# Reshaping an antibody Fv against an archaeal OB domain

The target was an OB domain-containing protein from a Candidatus Woesearchaeota archaeon.

Target sequence: MPIEQPPKQQFKKRDPSKQVLVKNLDKDMKRISLVGTIVTKNDSILSFLLDDGTGTVNVIINDADLFGQLTEGQIVRVMGRIWGEEADIEIQGDIVQDFSKLDMTLFKQVFS

Starting Fv: VH: EVQLVESGGGLVQPGKSLKLSCEASGFNFSKSGMHWVRQAPGRGLESVAYINAEGDKIKYADAVKGRFTVSRDNAKNLLFLQMNILKSEDTAMYYCARGKQKFSYWGQGTMVTVSS VL: DIQMTQSPSSLPASLGDRVTINCQASQDVDGAVNWYQQKPGKAPKLLIYYLSNLADGVPSRFSGSGSGRDSSFTISSLESEDIGSYYCQQADDYPYTFGPGTKLEIK

Predicted structure:
Amino acid sequence: MPIEQPPKQQFKKRDPSKQVLVKNLDKDMKRISLVGTIVTKNDSILSFLLDDGTGTVNVIINDADLFGQLTEGQIVRVMGRIWGEEADIEIQGDIVQDFSKLDMTLFKQVFS
Amino acid sequence: EVQLVESGGGLVQPGKSLKLSCEASGFNFSKSGMHWVRQAPGRGLESVAYINAEGDKIKYADAVKGRFTVSRDNAKNLLFLQMNILKSEDTAMYYCARGKQKFSYWGQGTMVTVSS
Amino acid sequence: DIQMTQSPSSLPASLGDRVTINCQASQDVDGAVNWYQQKPGKAPKLLIYYLSNLADGVPSRFSGSGSGRDSSFTISSLESEDIGSYYCQQADDYPYTFGPGTKLEIK
Repeated sequence: MPIEQPPKQQFKKRDPSKQVLVKNLDKDMKRISLVGTIVTKNDSILSFLLDDGTGTVNVIINDADLFGQLTEGQIVRVMGRIWGEEADIEIQGDIVQDFSKLDMTLFKQVFS
Repeated sequence: EVQLVESGGGLVQPGKSLKLSCEASGFNFSKSGMHWVRQAPGRGLESVAYINAEGDKIKYADAVKGRFTVSRDNAKNLLFLQMNILKSEDTAMYYCARGKQKFSYWGQGTMVTVSS
Repeated sequence: DIQMTQSPSSLPASLGDRVTINCQASQDVDGAVNWYQQKPGKAPKLLIYYLSNLADGVPSRFSGSGSGRDSSFTISSLESEDIGSYYCQQADDYPYTFGPGTKLEIK
């Protein structure tokens, strides 16, 4: 697990997103934040594979306009909810931010 | 092909015990969370118990806490529900279901009737 | 426990109709809503998970949507095989509670 940040005051009745690496994803986590490269898009089910250098995970974006703005090779931050178990973990993403200026090598070193 | 087969239901008097079994096949049972869900005759669905793949995280509905125990035998692909101190309101069809947040596959159910 | 309500409780419809079933949770469930079909005398079958994702092998005439506390389930063109009861379920916090169901019938 990454070093925990000081708690932020949350007014919604939801767990805050936790910044993690794909290799550290755990089926018992609830909301997470991932940074990585979009590798493969599947337009028919609005999904893409995210590669953060430690592994890959499937991300589903059920917002066709948001999904259509994404391109393979783009570095993004995805915030969303873990679904599934074991080898079938997927992320139900609801926020995607462009991180195209991020150095992924340096980012991984901070969160190793 | 995924199959879940419940057994062990029957007619039982209040205050007595009954043990249900669910035999799983067609998937990696030891890597899947499992649920028991019940449905009283003519009524809706009610979650009863959850057990994770490893058997070390267990949840119960309030109505059955302290009376029901869920367990599993991963070597034999079996899921169990030990039901103690049965009440008339426990009368229902009992289903086992595969999954964690989504119940992807369900058995046919086994009927439990609690009556004097 | 998170309470789930569902409307309508009974839905008579004709073949080919577009039908919509609504579900409301007692609190925001962060999109964790599933939909099941139960045919008479059968076990439930998962149709939709996490608001709008189709389960494997489910026809594209089934769809779902929602946000916050509210969700809906739609059959775009009713077929005879779609007759049965439909249940929403929240999967945000255990116990994963179901709605009371909607009985879909041919009128």

The site centred on target W83, in a strand, with basic R14, K27, K30, R31 and R81 and acidic D28, E85 and D94 around it. Binder residues are marked HC (heavy chain) or LC (light chain), numbered sequentially along each chain; unmarked residues are the target's. Every structure and binding outcome here was computed, and nothing was measured. Each step was compared with the parent, the best design up to then.

## 1. LC D30Q

For the LC D30Q variant, predicted affinity declined. In CDR-L1, the aspartate had formed salt bridges with R31 and R81, despite lying near D94. The variant had no reliable pose, but losing a negative charge beside two arginines was a plausible cause.

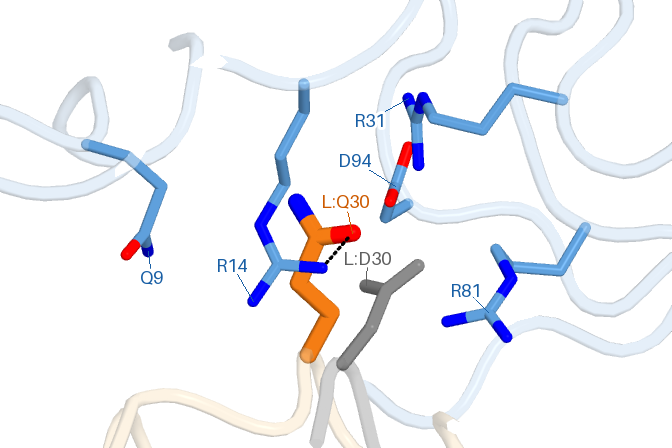
LC D30Q near R14, R31, R81 and D94, with the old side chain gray, the new one orange and target residues blue. Dashes in these pictures mark polar contacts in a single prediction; the text counts only contacts that most of the models share.

## 2. HC E54K, HC K100T, LC A32I

Scoring HC E54K, HC K100T and LC A32I together suggested poorer binding. HC E54 had paired with K27, HC K100 had bound D28 and the K27 backbone, and LC A32 had grazed R81 and W83. Two salt-bridging side chains were gone, but the pose was too uncertain to assign blame.

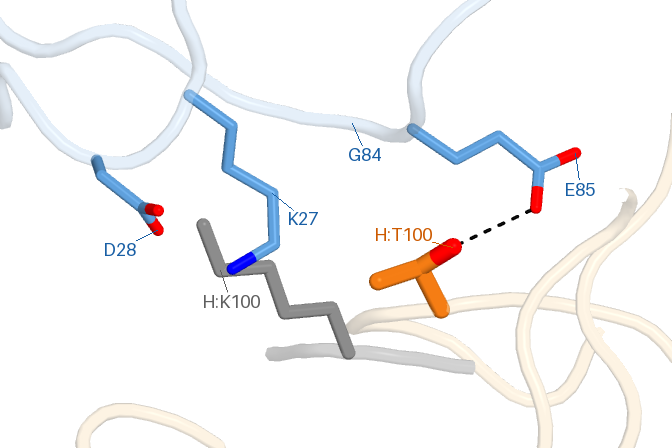
HC K100T with K27, D28, G84 and E85.

## 3. HC K102S

For the binder in complex with the target, HC K102S was predicted to enhance affinity, and it became the parent. The CDR-H3 lysine had rested against W83, which serine only brushed. Contacts did not explain the gain; shedding bulk or positive charge may have helped.

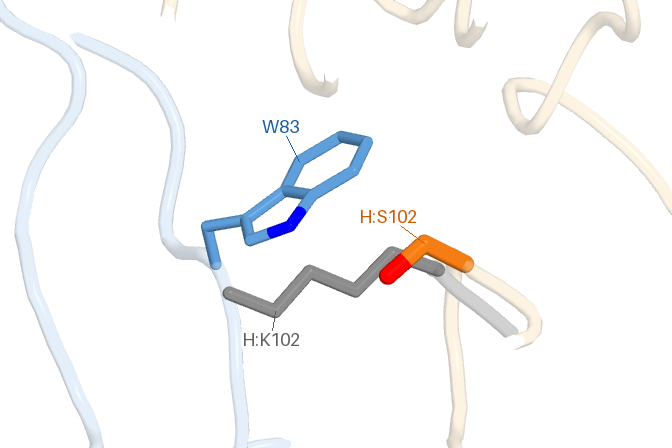
HC K102S beside W83, with the old binder laid onto the new pose.

## 4. HC S32R, HC K100H

HC S32R with HC K100H probably left the binder holding the target more tightly in the model, and both were carried forward. In CDR-H1, serine had hardly reached E85, whereas arginine formed a salt bridge with D88. Histidine traded the lysine's bonds to D28 and K27 for packing against K27 and a hydrogen bond to the G84 backbone. LC A91 settled against W83, while LC D92 lost its K30 salt bridge. Neither swap was tested alone.

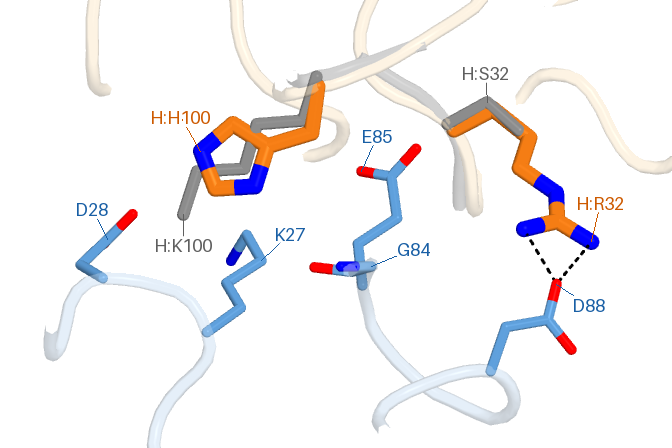
HC K100H and HC S32R with K27, D28, G84, E85 and D88.

## 5. HC N52D, LC L51T, LC D93E

Predicted binding, given HC N52D, LC L51T and LC D93E, rose, and all three entered the parent. In CDR-H2, the asparagine had lacked a stable contact, but aspartate lay against K27 and paired with its charge. LC 51 stayed off the target, and LC 93 still only skimmed K30. The new salt bridge was the likeliest contributor, though it was not isolated.

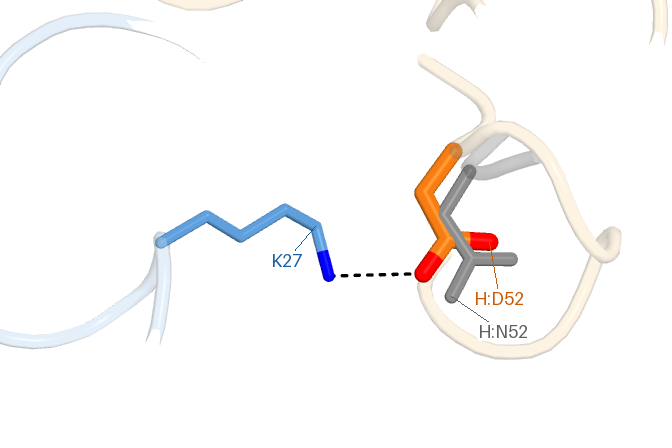
HC N52D beside K27.

## 6. HC F103M, LC V33L

Through HC F103M and LC V33L the binder was modified, and its predicted affinity held steady, so the parent stayed. Neither position engaged the target before or after. LC A91 slipped off W83 at no evident cost.

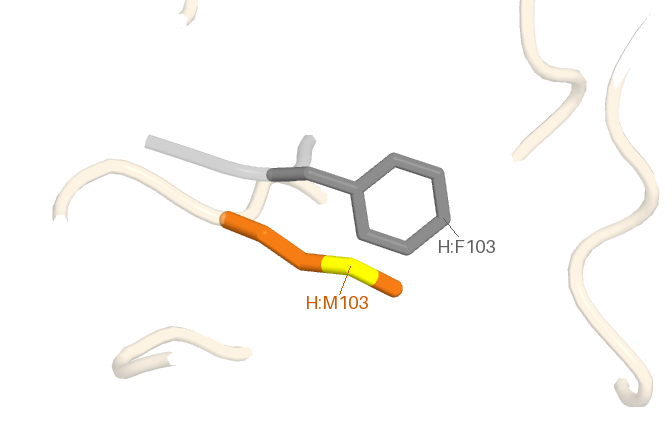
HC F103M, with no target residue close enough to be drawn.

## 7. HC N28T, HC A53D, HC F103M

For the variant with HC N28T, HC A53D and HC F103M, computed affinity barely moved. None of the original residues had a lasting contact. The new aspartate approached the like charge of E86, and LC N34 and LC A91 left W83, apparently with little net effect.

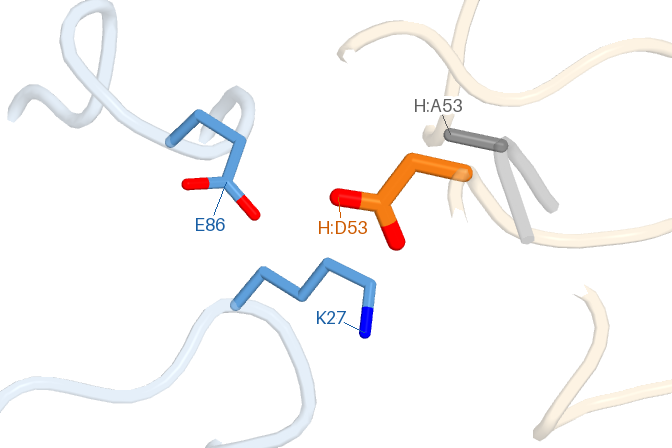
HC A53D with K27 and E86.

## 8. LC V29I, LC V33L

Scoring LC V29I with LC V33L suggested essentially unchanged binding. The valine at LC 29 had grazed R14 and R81, and isoleucine grazed only R81. LC 33 remained out of contact. Slightly larger aliphatic residues seemed tolerated in this part of CDR-L1.

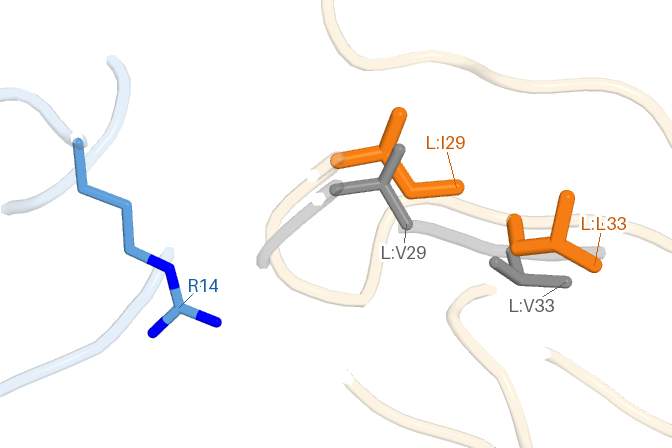
LC V29I and LC V33L near R14.

## 9. HC A53D, HC E54D, LC V29I

In the modelled complex, HC A53D, HC E54D and LC V29I together were affinity-neutral. HC E54 no longer held K27 in this parent, so shortening it sacrificed no bond. HC D53 found no partner, LC I29 again brushed R81, and LC A32 lost its packing with W83.

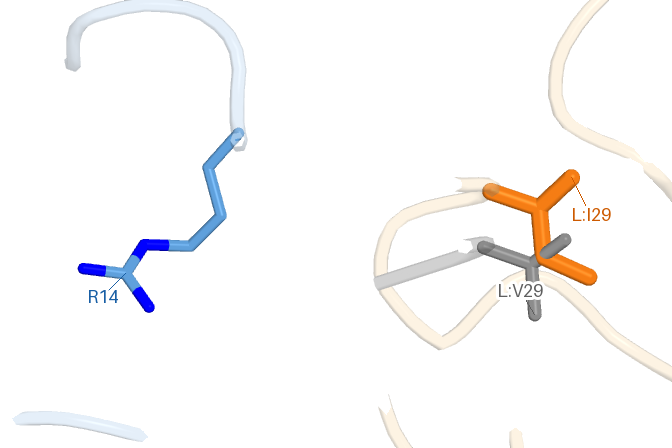
LC V29I near R14.

## 10. LC A32F, LC Y50V, LC E93Q

LC A32F, LC Y50V and LC E93Q probably left the binder gripping far less tightly, by the prediction. Phenylalanine extended the alanine's W83 contact to K30 and R81. Valine kept the tyrosine's contacts with W83 and Q92 but lost R81, and LC 93 drifted from K30 toward K12.

Some contacts appeared elsewhere, but LC D30 lost its R81 salt bridge and HC Q101 its hydrogen bonds to the I82 and G84 backbone. Redistributing bulk around W83 may have unseated these polar anchors.

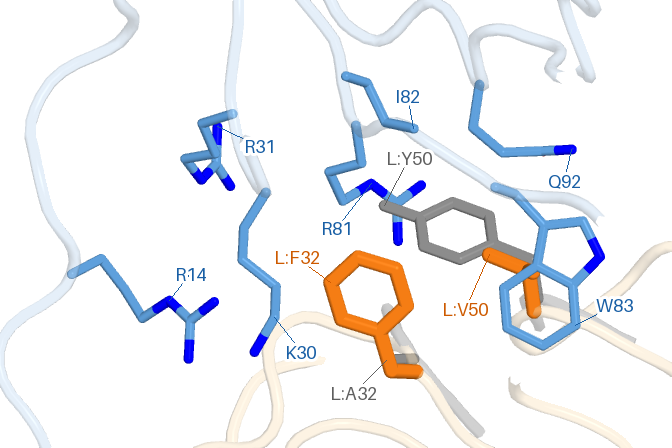
LC Y50V and LC A32F with K30, R81, W83 and Q92.

## 11. HC G33F

Modelled binding, given HC G33F, dropped. Phenylalanine kept the glycine's backbone hydrogen bond to E85 and added packing against K27 and E85. However, HC D52 lost both its packing and its salt bridge with K27, and LC N34 left W83. The ring seemed to displace a more valuable charge pair.

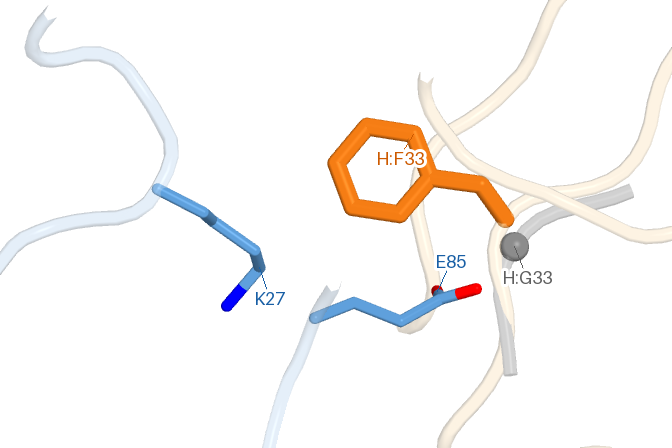
HC G33F with K27 and E85.

## 12. HC R32P, LC Y49G, LC Y50G

With HC R32P, LC Y49G and LC Y50G installed, predicted affinity fell sharply. Proline gave up the D88 salt bridge. Framework LC Y49 and CDR-L2 LC Y50 had both lain against W83, which the glycines scarcely reached. Hydrogen bonds from HC Q101 to I82 and LC N53 to Q92 also vanished. New peripheral salt bridges to R14 and K30 evidently could not compensate.

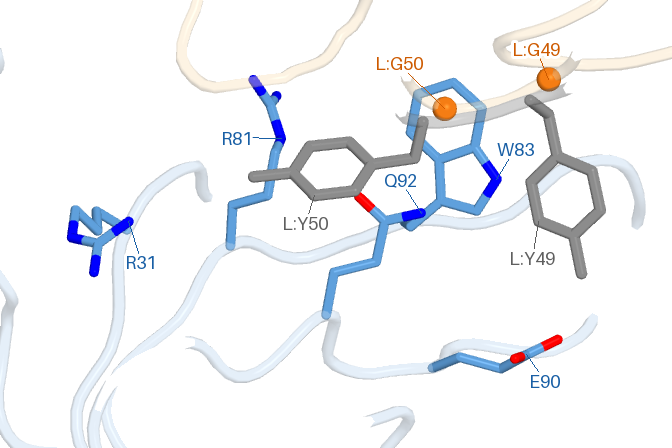
LC Y50G and LC Y49G with R81, W83, E90 and Q92.

## 13. LC V29W

For the LC V29W variant, expected affinity declined. Tryptophan only grazed R14, LC Y50 gained a hydrogen bond to D94, and LC A32 came off W83. That last loss had been harmless in step 9, so contacts explained little. The large ring may have strained a loop that accepted isoleucine.

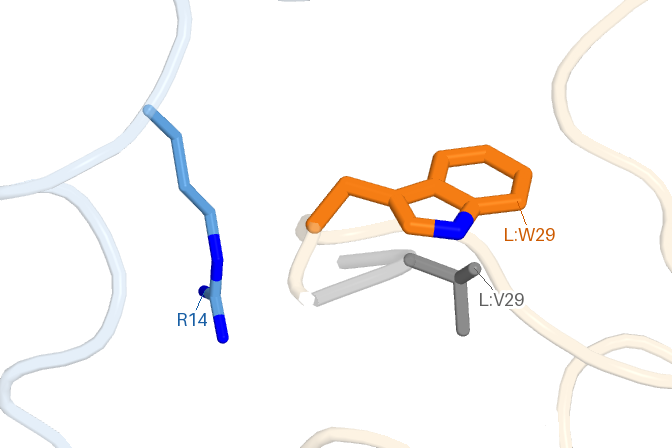
LC V29W near R14.

## 14. HC R32K, HC G33L

Scoring HC R32K with HC G33L suggested about the same binding. Lysine preserved the D88 salt bridge. Leucine kept the E85 backbone bond and took over packing against K27 from HC D52, whose salt bridge survived, unlike with phenylalanine. LC D28 also paired with R14, but the parent was retained.

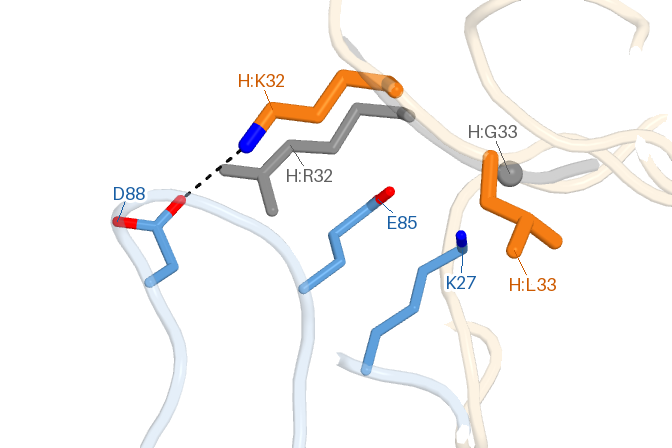
HC R32K and HC G33L with K27, E85 and D88.

## 15. HC A53D

In the computed complex, HC A53D alone was an affinity-neutral change. Alanine had no firm contact, and aspartate merely skimmed E86. As in steps 7 and 9, the added charge found nothing to pair with.

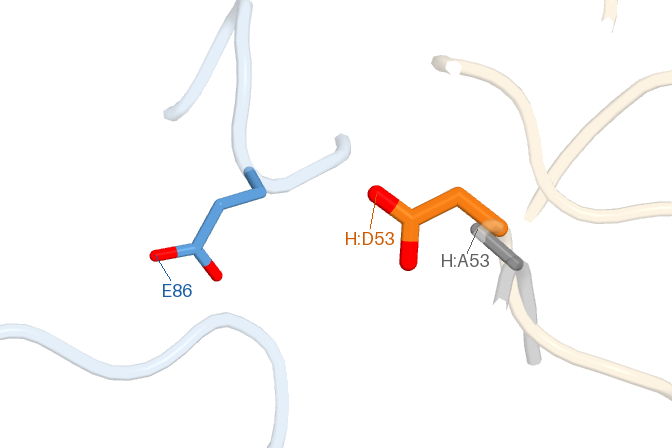
HC A53D near E86.

## 16. HC Q101N, LC D92L

HC Q101N with LC D92L probably left the modelled binder far more loosely bound. The shorter asparagine kept W83 and the G84 backbone but lost the I82 hydrogen bond. In CDR-L3, leucine surrendered the aspartate's salt bridges to R14 and R81 and its backbone bond to K30. LC Y50 also left R81, while LC Y49 gained a bond to E90. Either swap could have driven the loss.

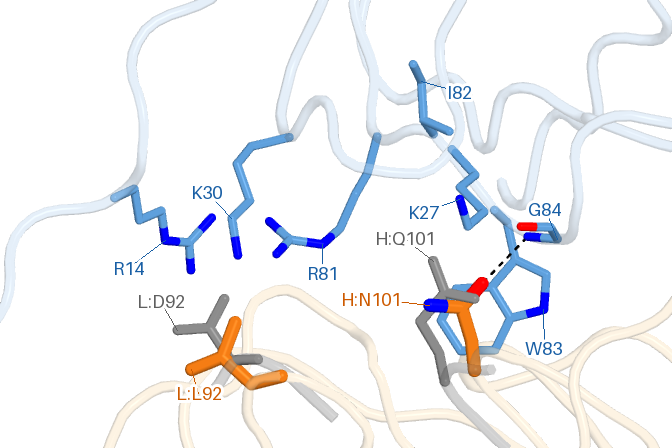
HC Q101N and LC D92L with R14, K30, R81, I82, W83 and G84.

## 17. HC G99N, LC D30S

Predicted binding, given HC G99N and LC D30S, dropped steeply. HC 99 only brushed E85 either way, while serine forfeited the salt bridges to R31 and R81, echoing step 1. HC H100 lost its G84 bond, and packing of HC D52 on K27 and LC N34 on W83 lapsed, so the CDR-H3 swap may have contributed too. LC Y49 again bonded to E90.

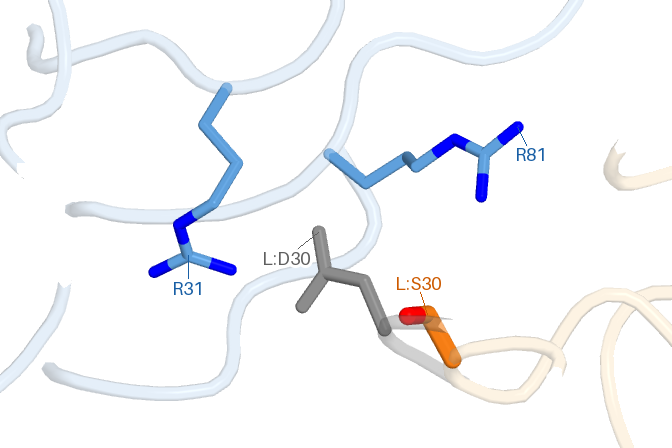
LC D30S with R31 and R81.

## 18. HC G33H, LC Q27N

Once HC G33H and LC Q27N were introduced, computed affinity fell. Histidine pressed against K27 and E85 but lost the glycine's backbone hydrogen bond. LC 27 went from no stable contact to grazing F11. A ring at HC 33 again seemed to disturb a polar contact, though this swap was not isolated.

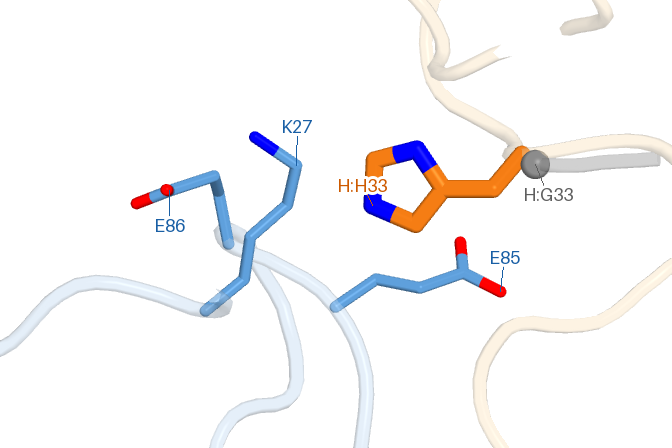
HC G33H with K27, E85 and E86.

## The best design

The step 5 design remained the best, with far stronger predicted binding than the start and a confidently modelled interface. It carried HC S32R, N52D, K100H and K102S, plus LC L51T and D93E.

Final Fv: VH: EVQLVESGGGLVQPGKSLKLSCEASGFNFSKRGMHWVRQAPGRGLESVAYIDAEGDKIKYADAVKGRFTVSRDNAKNLLFLQMNILKSEDTAMYYCARGHQSFSYWGQGTMVTVSS VL: DIQMTQSPSSLPASLGDRVTINCQASQDVDGAVNWYQQKPGKAPKLLIYYTSNLADGVPSRFSGSGSGRDSSFTISSLESEDIGSYYCQQADEYPYTFGPGTKLEIK

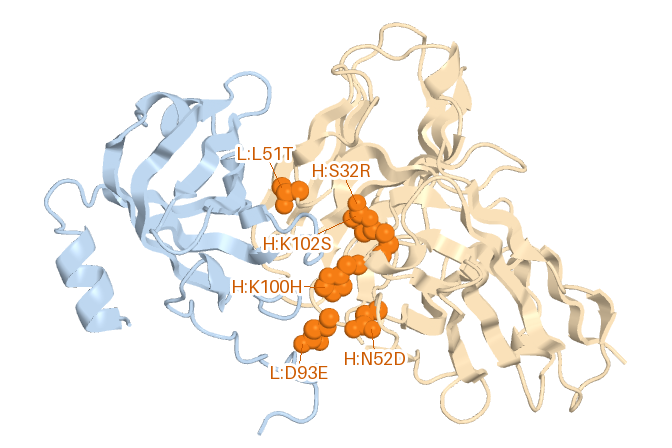
The whole final complex, with the target pale blue, the binder pale orange and side chains that differ from the start as orange spheres.

## What this target wants

The predictions favored a snug enclosure for W83, built from LC Y49 and Y50, the smaller LC A32, N34 and A91, and HC Q101. Glutamine at HC 101 also reached the I82 and G84 backbone, beside HC H100. Serine was preferred to lysine at HC 102.

Around this core, they favored complementary charges: acids at LC 30 and LC 92 for R14, R31 and R81, an acid at HC 52 for K27, arginine or lysine at HC 32 for D88, and HC K57 opposite D28. Polar LC S52 and N53 met N62 and Q92, and glycine sufficed at HC 33 to bond with E85.

The models argued against neutralizing the light-chain acids, stripping the tyrosines, or putting rings at HC 33 or LC 29, although much of that evidence came from combined swaps. Extra packing did not pay when salt bridges or backbone hydrogen bonds were lost with it.